# Mutating a minibinder against a winged helix-turn-helix regulator

The target is a winged helix-turn-helix transcriptional regulator from Alphaproteobacteria, or possibly one domain of it.

Target sequence: MAAEFLKTLANPNRLIILGRLMKGELCVSDLEKKLDISQSALSQHLSKMRGQGILSRRRDRQQIFYSISDKRVEKFMDLTSELFSKK

Starting binder: DEEDYSDLIKLIRRLIKAVAALFGGVVSKELKEKAIKDAEEIKKLAREIRKARKEGDEEEEDRLLRELIRAIARFLKHLAELVEEAEEAASQ

In silico complex, binder last:
């Protein structure tokens, strides 16, 4: 349980995604612009974090938005948000 | 400004303490040393980032922030290994 949570956060790209989402929900295209990874790799990260309850997905017309839904993640990222948001 | 990195270091210390408390002493010395080393690297990088900001060196600050993200990921990986080991020991 706790180890799985830490393993999910132990990825630089997932930390960057979470850092961006601390300011509010973002659609997939906005996240893709901020990362230097393939769309398929981004999709895998988002799916993994959603499957673990860390992210929520909301559809608005033709766009899919992701947001943080895990309070433990929010607290962790809040302590580090300045570092991740400056990129 | 110093307070922002102080809160991160406090979180890291709390995580190390929480892992140590979970299993009462059956923890790989090697894994514990790796997590402590990662935490010290994070502290060093935080100080270097503040220096780069104060000097206005945006390129160096960006490089250091990328290094910091990687260091945090390494710390969390090693911490996860410690927690996993403790969970296995507790379940017998």
């Amino acid at each position: 349980m706790a180890a799985e949570f830490l393993k999910t956060l132990a990825n630089p790209n997932r930390l960057i995604i979470l850092g961006r989402l601390m300011k509010g929900e973002l659609c997939v295209s906005d996240l893709e612009k901020k990362l230097d990874i393939s769309q398929s790799a981004l999709s895998q990260h988002l799916s993994k974090m959603r499957g673990q309850g860390i992210l929520s997905r909301r559809r608005d017309r033709q766009q899919i938005f992701y947001s943080i839904s895990d309070k433990r993640v929010e607290k962790f990222m809040d302590l580090t948000s300045e570092l991740f948001s400056k990129k | 400004d110093e307070e922002d990195y102080s809160d991160l270091i406090k979180l890291i210390r709390r995580l190390i303490k929480a892992v140590a408390a979970l299993f009462g002493g059956v923890v790989s010395k090697e894994l514990k040393e790796k997590a402590i080393k990662d935490a010290e690297e994070i502290k060093k990088l935080a100080r270097e980032i503040r220096k780069a900001r104060k000097e206005g060196d945006e390129e160096e600050e960006d490089r250091l922030l990328r290094e910091l993200i990687r260091a945090i990921a390494r710390f969390l990986k090693h911490l996860a290994e410690l927690v996993e080991e403790a969970e296995e020991a507790a379940s017998q």

All structures and binding effects described here come from computational prediction rather than measurement.

## The binder's N-terminal end and helix 3

Is the binder predicted to attach better after D4S? No, about as before.

In the binder's N-terminal loop, Asp4 lies against the similarly charged target Glu82. Ser4 replaces that pairing with a hydrogen bond, but the benefit may be small in a flexible loop. The starting design remains the parent, the best design so far, on which each mutant is built.

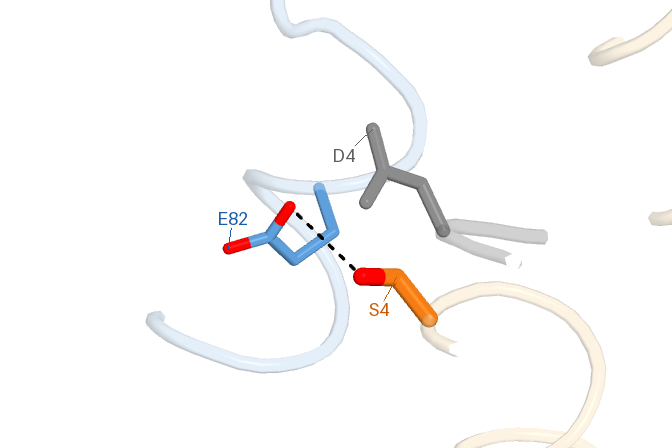
D4S beside target Glu82, with the old side chain gray, the new one orange and target residues blue. Each close-up shows one of several predicted models, with close polar atoms joined by dashes; only those that persist from model to model count as bonds in the text.

Compare the R53I, R70W, A73W mutant with the parent: which is predicted to bind more tightly? The parent, by a wide margin.

The parent's Ala73, in helix 3, nestles against target Ala10, Asn11 and Pro12. Its Arg70 only grazes target Pro12, and its Arg53, in helix 2, lies near target Lys86. The mutant cannot be placed reliably on the target. Tryptophan probably overfills the alanine's space, although the mutations are not tested separately.

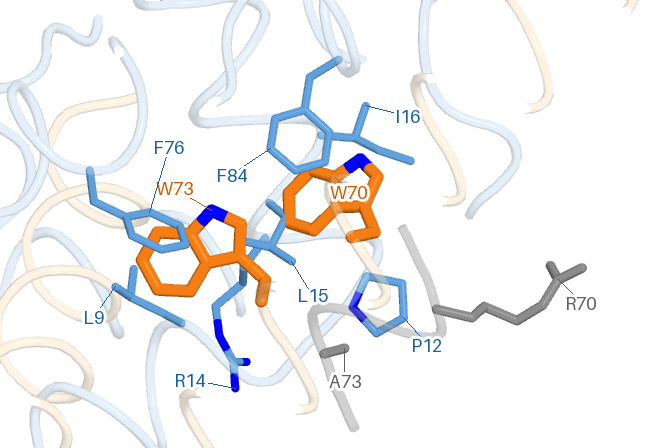
A73W and R70W laid onto the parent's pose, near target Leu9, Pro12, Arg14, Leu15 and Ile16.

What is the expected binding outcome of L8E? Probably diminished binding.

Binder Leu8, in helix 1, rests against target Thr80, whereas the Glu8 mutant has no dependable bound arrangement. A likely reason is that a carboxylate is costly to strip of water and substitutes poorly for leucine's nonpolar surface.

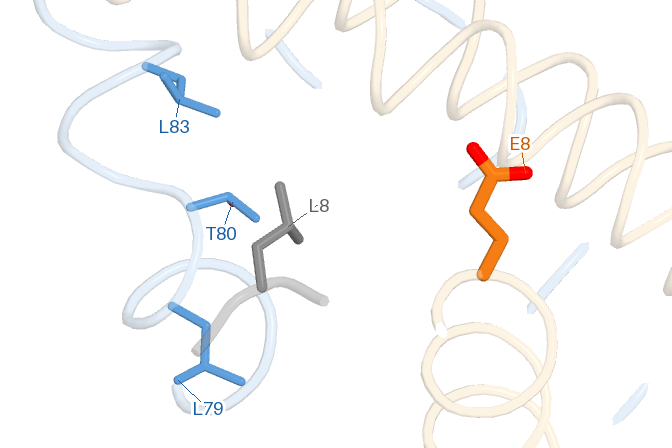
L8E laid onto the parent's pose, beside target Leu79, Thr80 and Leu83.

Do E60L and L65F together improve predicted attachment? No, it stays about the same, and neither is kept.

Both sit in helix 3, where position 60 makes no lasting target contact with either side chain. Binder Leu65 touches target Leu83, and the larger Phe65 also reaches target Phe84. Elsewhere, binder Leu8 meets target Leu83 and binder Arg53 meets target Lys87. Extra contacts evidently do not guarantee a better prediction.

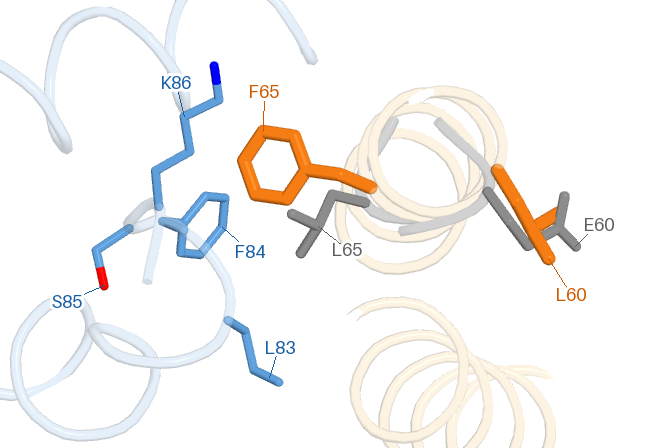
L65F and E60L with target Leu83, Phe84, Ser85 and Lys86.

Which is modelled as the tighter binder, the A73L mutant or the parent? The parent, by far.

This mutation isolates binder position 73. Alanine's methyl group fits against target Ala10, Asn11 and Pro12, where a loop runs into a helix, but leucine yields no convincing complex. Both residues are nonpolar, so size is the likely problem, as suspected for tryptophan.

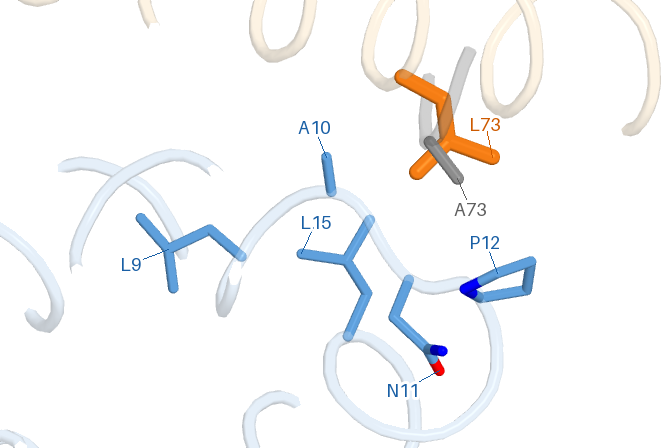
A73L among target Leu9, Ala10, Asn11, Pro12 and Leu15.

## The nonpolar face of helices 1 and 3

What should we expect from D1S, L11Y and L82M? Probably unchanged binding, so the parent stays.

In helix 1, binder Tyr11 lies against target Phe76 and Leu79, just as Leu11 does. The site seems to accept an aromatic ring without rewarding it. Binder positions 1 and 82 have no persistent target contact before or after.

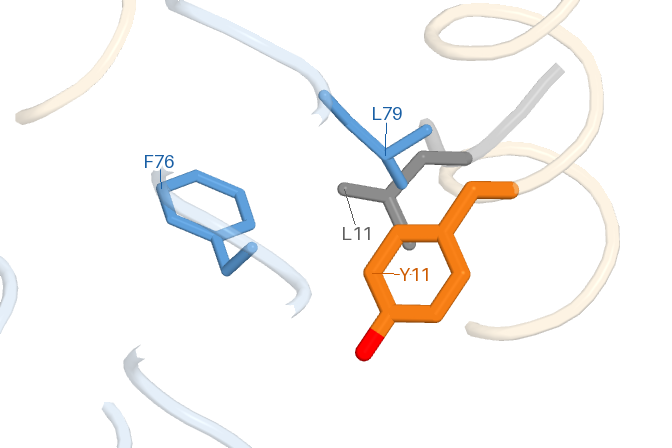
L11Y next to target Phe76 and Leu79.

After R66P, L76E and E84H, is the binder expected to attach better? No, far less well.

All three alter helix 3. Binder Arg66 lies against the like-charged target Lys87, binder Leu76 touches target Leu9, Ala10 and Phe76, and binder Glu84 forms a salt bridge with target Lys7. The mutant's position on the target is uncertain. Proline can break the helix, glutamate brings charge to a greasy patch, and histidine cannot keep the salt bridge, so any of them could be responsible.

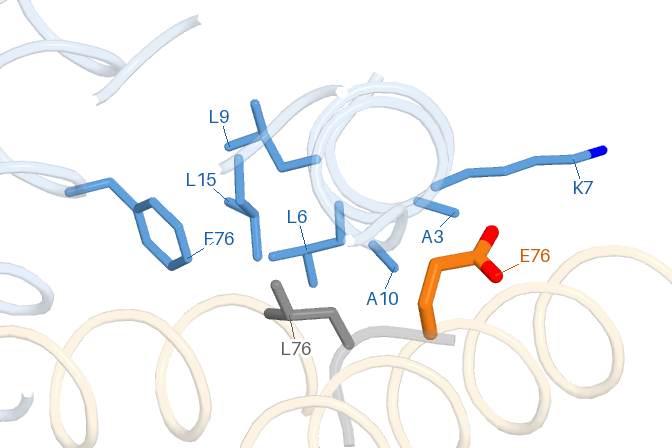
L76E with target Leu6, Leu9, Ala10, Leu15 and Phe76.

Set the Y5H, D7K, V83P mutant beside the parent: which should bind more tightly? The prediction strongly favors the parent.

Binder Tyr5 touches target Leu83, binder Asp7 brushes target Leu79, and binder Val83, late in helix 3, covers target Ala2 and Ala3. No trustworthy complex emerges for the mutant. Proline is a natural suspect because it lacks the backbone amide hydrogen that a helix uses, but its effect is not isolated.

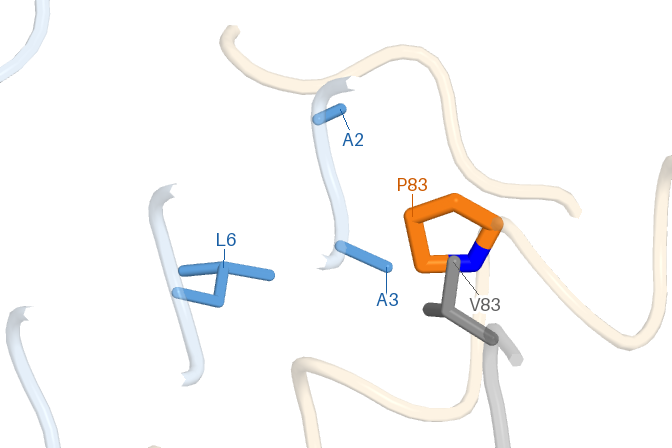
V83P near target Ala2, Ala3 and Leu6.

What is the expected effect of A73R with E87L? Probably much weaker binding.

Binder Glu87 only skims target Met1, Ala2 and Ala3, while binder Ala73 sits snugly against target Ala10, Asn11 and Pro12. The mutant finds no clear binding position. E87L may contribute, but a long, charged arginine at 73 fits the crowding explanation offered for leucine and tryptophan.

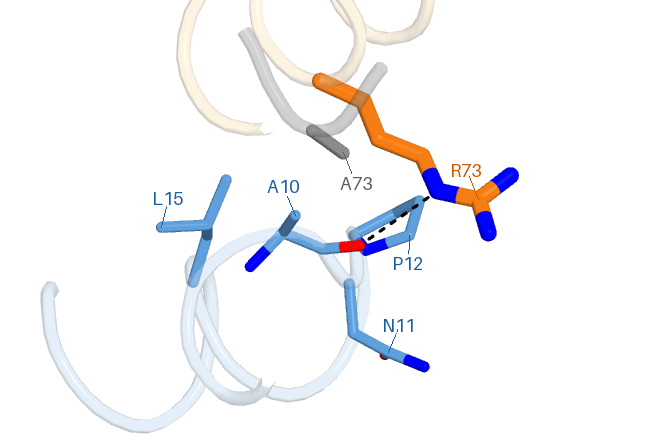
A73R beside target Ala10, Asn11, Pro12 and Leu15.

Does the modelled binder hold on better with I72W and A80Q? No, it does much worse.

In helix 3, binder Ile72 touches target Leu15, and binder Ala80 lies against target Leu6 and Lys7. Both replacements are larger, and the mutant's contacts cannot be assigned with confidence. Bulk at either site could push the helix away from the target.

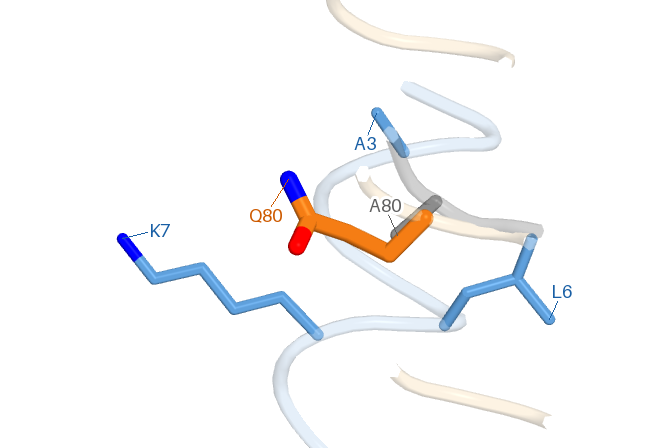
A80Q with target Ala3, Leu6 and Lys7.

## Along helix 3 and its neighbors

Between the L65R mutant and the parent, which has the stronger predicted binding? Neither; they look equivalent, and the parent is retained.

Binder Leu65 leans on target Leu83, whereas Arg65 makes only glancing contact with target Glu82, Leu83 and Ser85. This tolerance suggests a position at the rim of the interface, where a charged tip can stay in water.

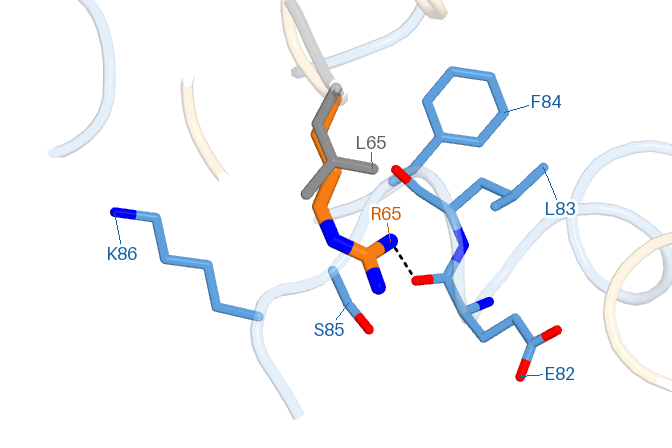
L65R alongside target Glu82, Leu83, Phe84, Ser85 and Lys86.

How is E87Q expected to affect binding? Probably very little, and it is not carried forward.

Near the end of helix 3, binder Glu87 lightly touches target Met1, Ala2 and Ala3. Neutral Gln87 grazes only target Ala3, and binder Val83 loses its contact with target Ala2. Neither the charge nor these outlying contacts appear to matter much.

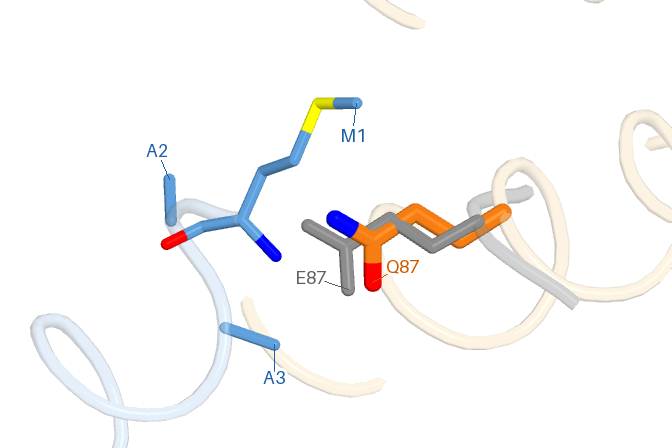
E87Q near target Met1, Ala2 and Ala3.

Is attachment predicted to improve with R50F, L65F and I72L? Yes, and this mutant becomes the parent.

Binder Phe65 keeps leucine's contact with target Leu83 and adds target Phe84, a suitable partner for an aromatic ring. Binder Leu72 touches target Leu15 as isoleucine does, and position 50, in helix 2, has no stable target contact in either form. L65F makes the same added contact alongside E60L without benefit, so the contacts alone do not explain the gain, and no single mutation can claim it.

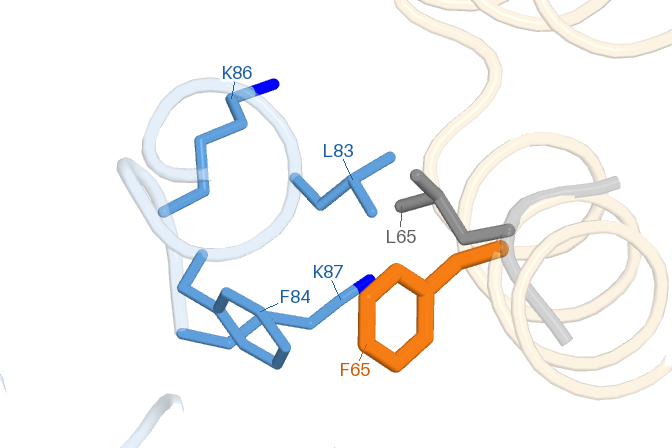
L65F with target Leu83, Phe84, Lys86 and Lys87.

Compare the E61A, F65L, L76E mutant with this new parent: which is predicted to bind more tightly? The parent, by a large margin.

Binder Glu61 makes no regular target contact in this parent, and F65L removes the ring lying against target Leu83 and Phe84. Binder Leu76 sits among target Leu9, Ala10, Leu15 and Phe76. As with the earlier mutant containing L76E, no reliable complex results. Burying a charge at 76 is a plausible shared cause, although neither mutant tests it alone.

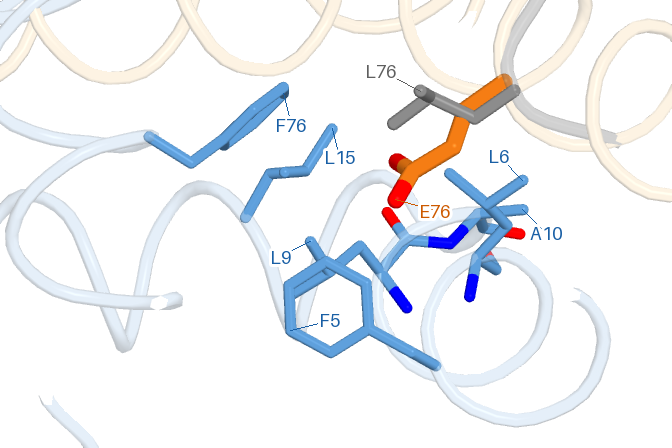
L76E laid onto the parent's pose, among target Leu6, Leu9, Ala10, Leu15 and Phe76.

What outcome is expected from D7E, R53M and R70H? Probably greatly diminished binding.

The binder shifts on the target. Its Glu7 loses the contact that Asp7 makes with target Leu79, and its Met53 loses arginine's light touch on target Glu82 and Ser85. Binder His70 engages target Pro12 more fully than arginine does, but binder Tyr5 and Leu68 leave target Glu82 and Leu83, respectively. The grip on the target's C-terminal helix seems to loosen, though the responsible mutation is unclear.

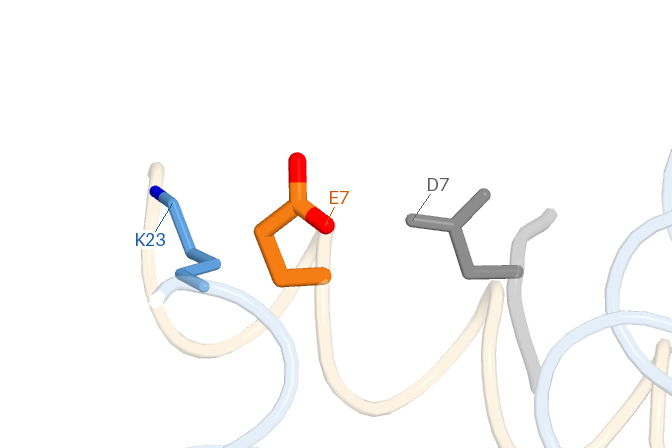
D7E with target Lys23, showing the parent laid onto the mutant's pose.

Is the current parent predicted to attach better after A73L? No, far less well.

Binder Ala73 still fits against target Ala10, Asn11 and Pro12, and leucine again leaves no credible bound structure. The same result in two backgrounds supports a tight size limit here.

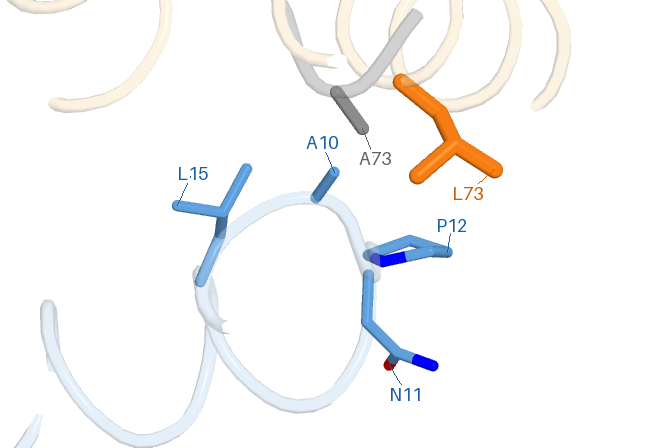
A73L next to target Ala10, Asn11, Pro12 and Leu15.

## Around the target's C-terminal helix

Which is computed to bind more tightly, the I49L mutant or the parent? The mutant, by a wide margin, and it becomes the parent.

In helix 2, binder Ile49 has no consistent target contact, and Leu49 only just reaches target Leu83. Nearby, however, binder Arg53 gains hydrogen bonds to the backbone of target Glu82 and Leu83. Meanwhile, binder Tyr5 parts from target Leu83, and binder Glu84 from target Ala3.

The effect may be indirect. Moving the side chain's branch point could adjust helix 2 so that arginine reaches the carbonyls at the end of the target helix, which are natural partners for a positive hydrogen-bond donor.

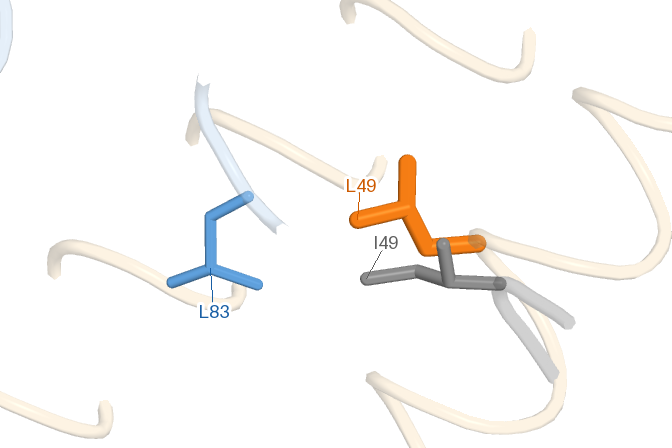
I49L beside target Leu83.

What is the expected binding outcome of D7K with I36L? Probably improved binding, and both mutations are kept.

Binder Asp7 places a negative charge near target Glu82. Lys7 preserves the contacts with target Leu79 and Glu82, including a hydrogen bond from its backbone to that glutamate. It also adds a salt bridge to target Asp78 and a hydrogen bond to target Ser81. Binder position 36, in helix 2, stays out of the interface.

Matching this acidic patch is the likeliest explanation, although I36L may contribute. The earlier mutant containing D7K therefore probably suffers from Y5H, V83P or its different background.

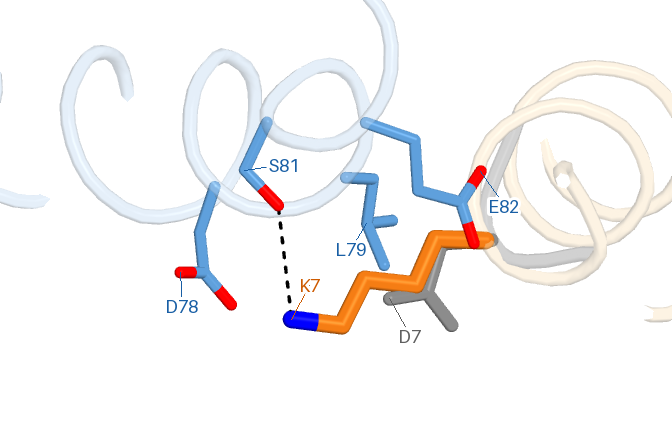
D7K with target Asp78, Leu79, Ser81 and Glu82.

## The whole interface

The best design overall carries D7K, I36L, I49L, R50F, L65F and I72L. It is predicted to bind far better than the starting design, and its interface is modelled with confidence.

Final binder: DEEDYSKLIKLIRRLIKAVAALFGGVVSKELKEKALKDAEEIKKLARELFKARKEGDEEEEDRLFRELIRALARFLKHLAELVEEAEEAASQ

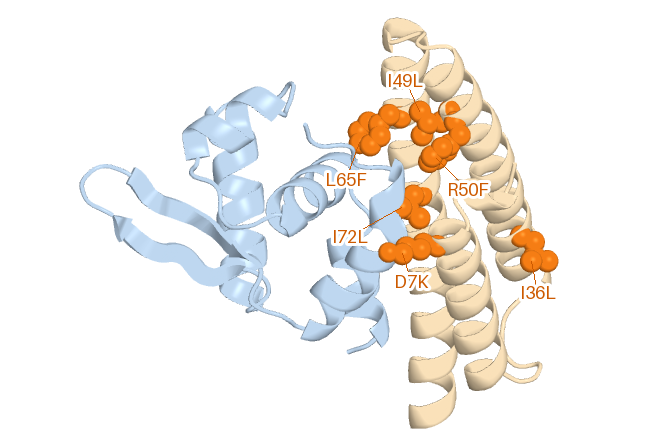
The final complex, with the target pale blue, the binder pale orange and side chains that differ from the start as orange spheres.

The predictions favor a closely fitting, largely nonpolar helix 3 against the target's N-terminal region. Binder Ile69, Leu72 and Leu76 gather around target Leu15, while binder Glu84 pairs with target Lys7. Binder position 73 should stay as small as alanine, and the same may hold for position 80.

Against the target's C-terminal helix, they favor nonpolar side chains at binder positions 8, 11 and 68, covering target Phe76, Leu79 and Leu83. Binder Phe65 extends this patch at a more tolerant position, and binder Phe50 now rests on target Glu82. Positive residues complete the fit: binder Lys7 beside target Asp78 and Glu82, and binder Arg53 at the helix end, apparently helped by binder Leu49.

The predictions argue most directly against bulk at binder position 73 and glutamate at position 8. On the weaker evidence of combined mutations, they also discourage charge at 76, much larger side chains at 72 or 80, and proline within helix 3.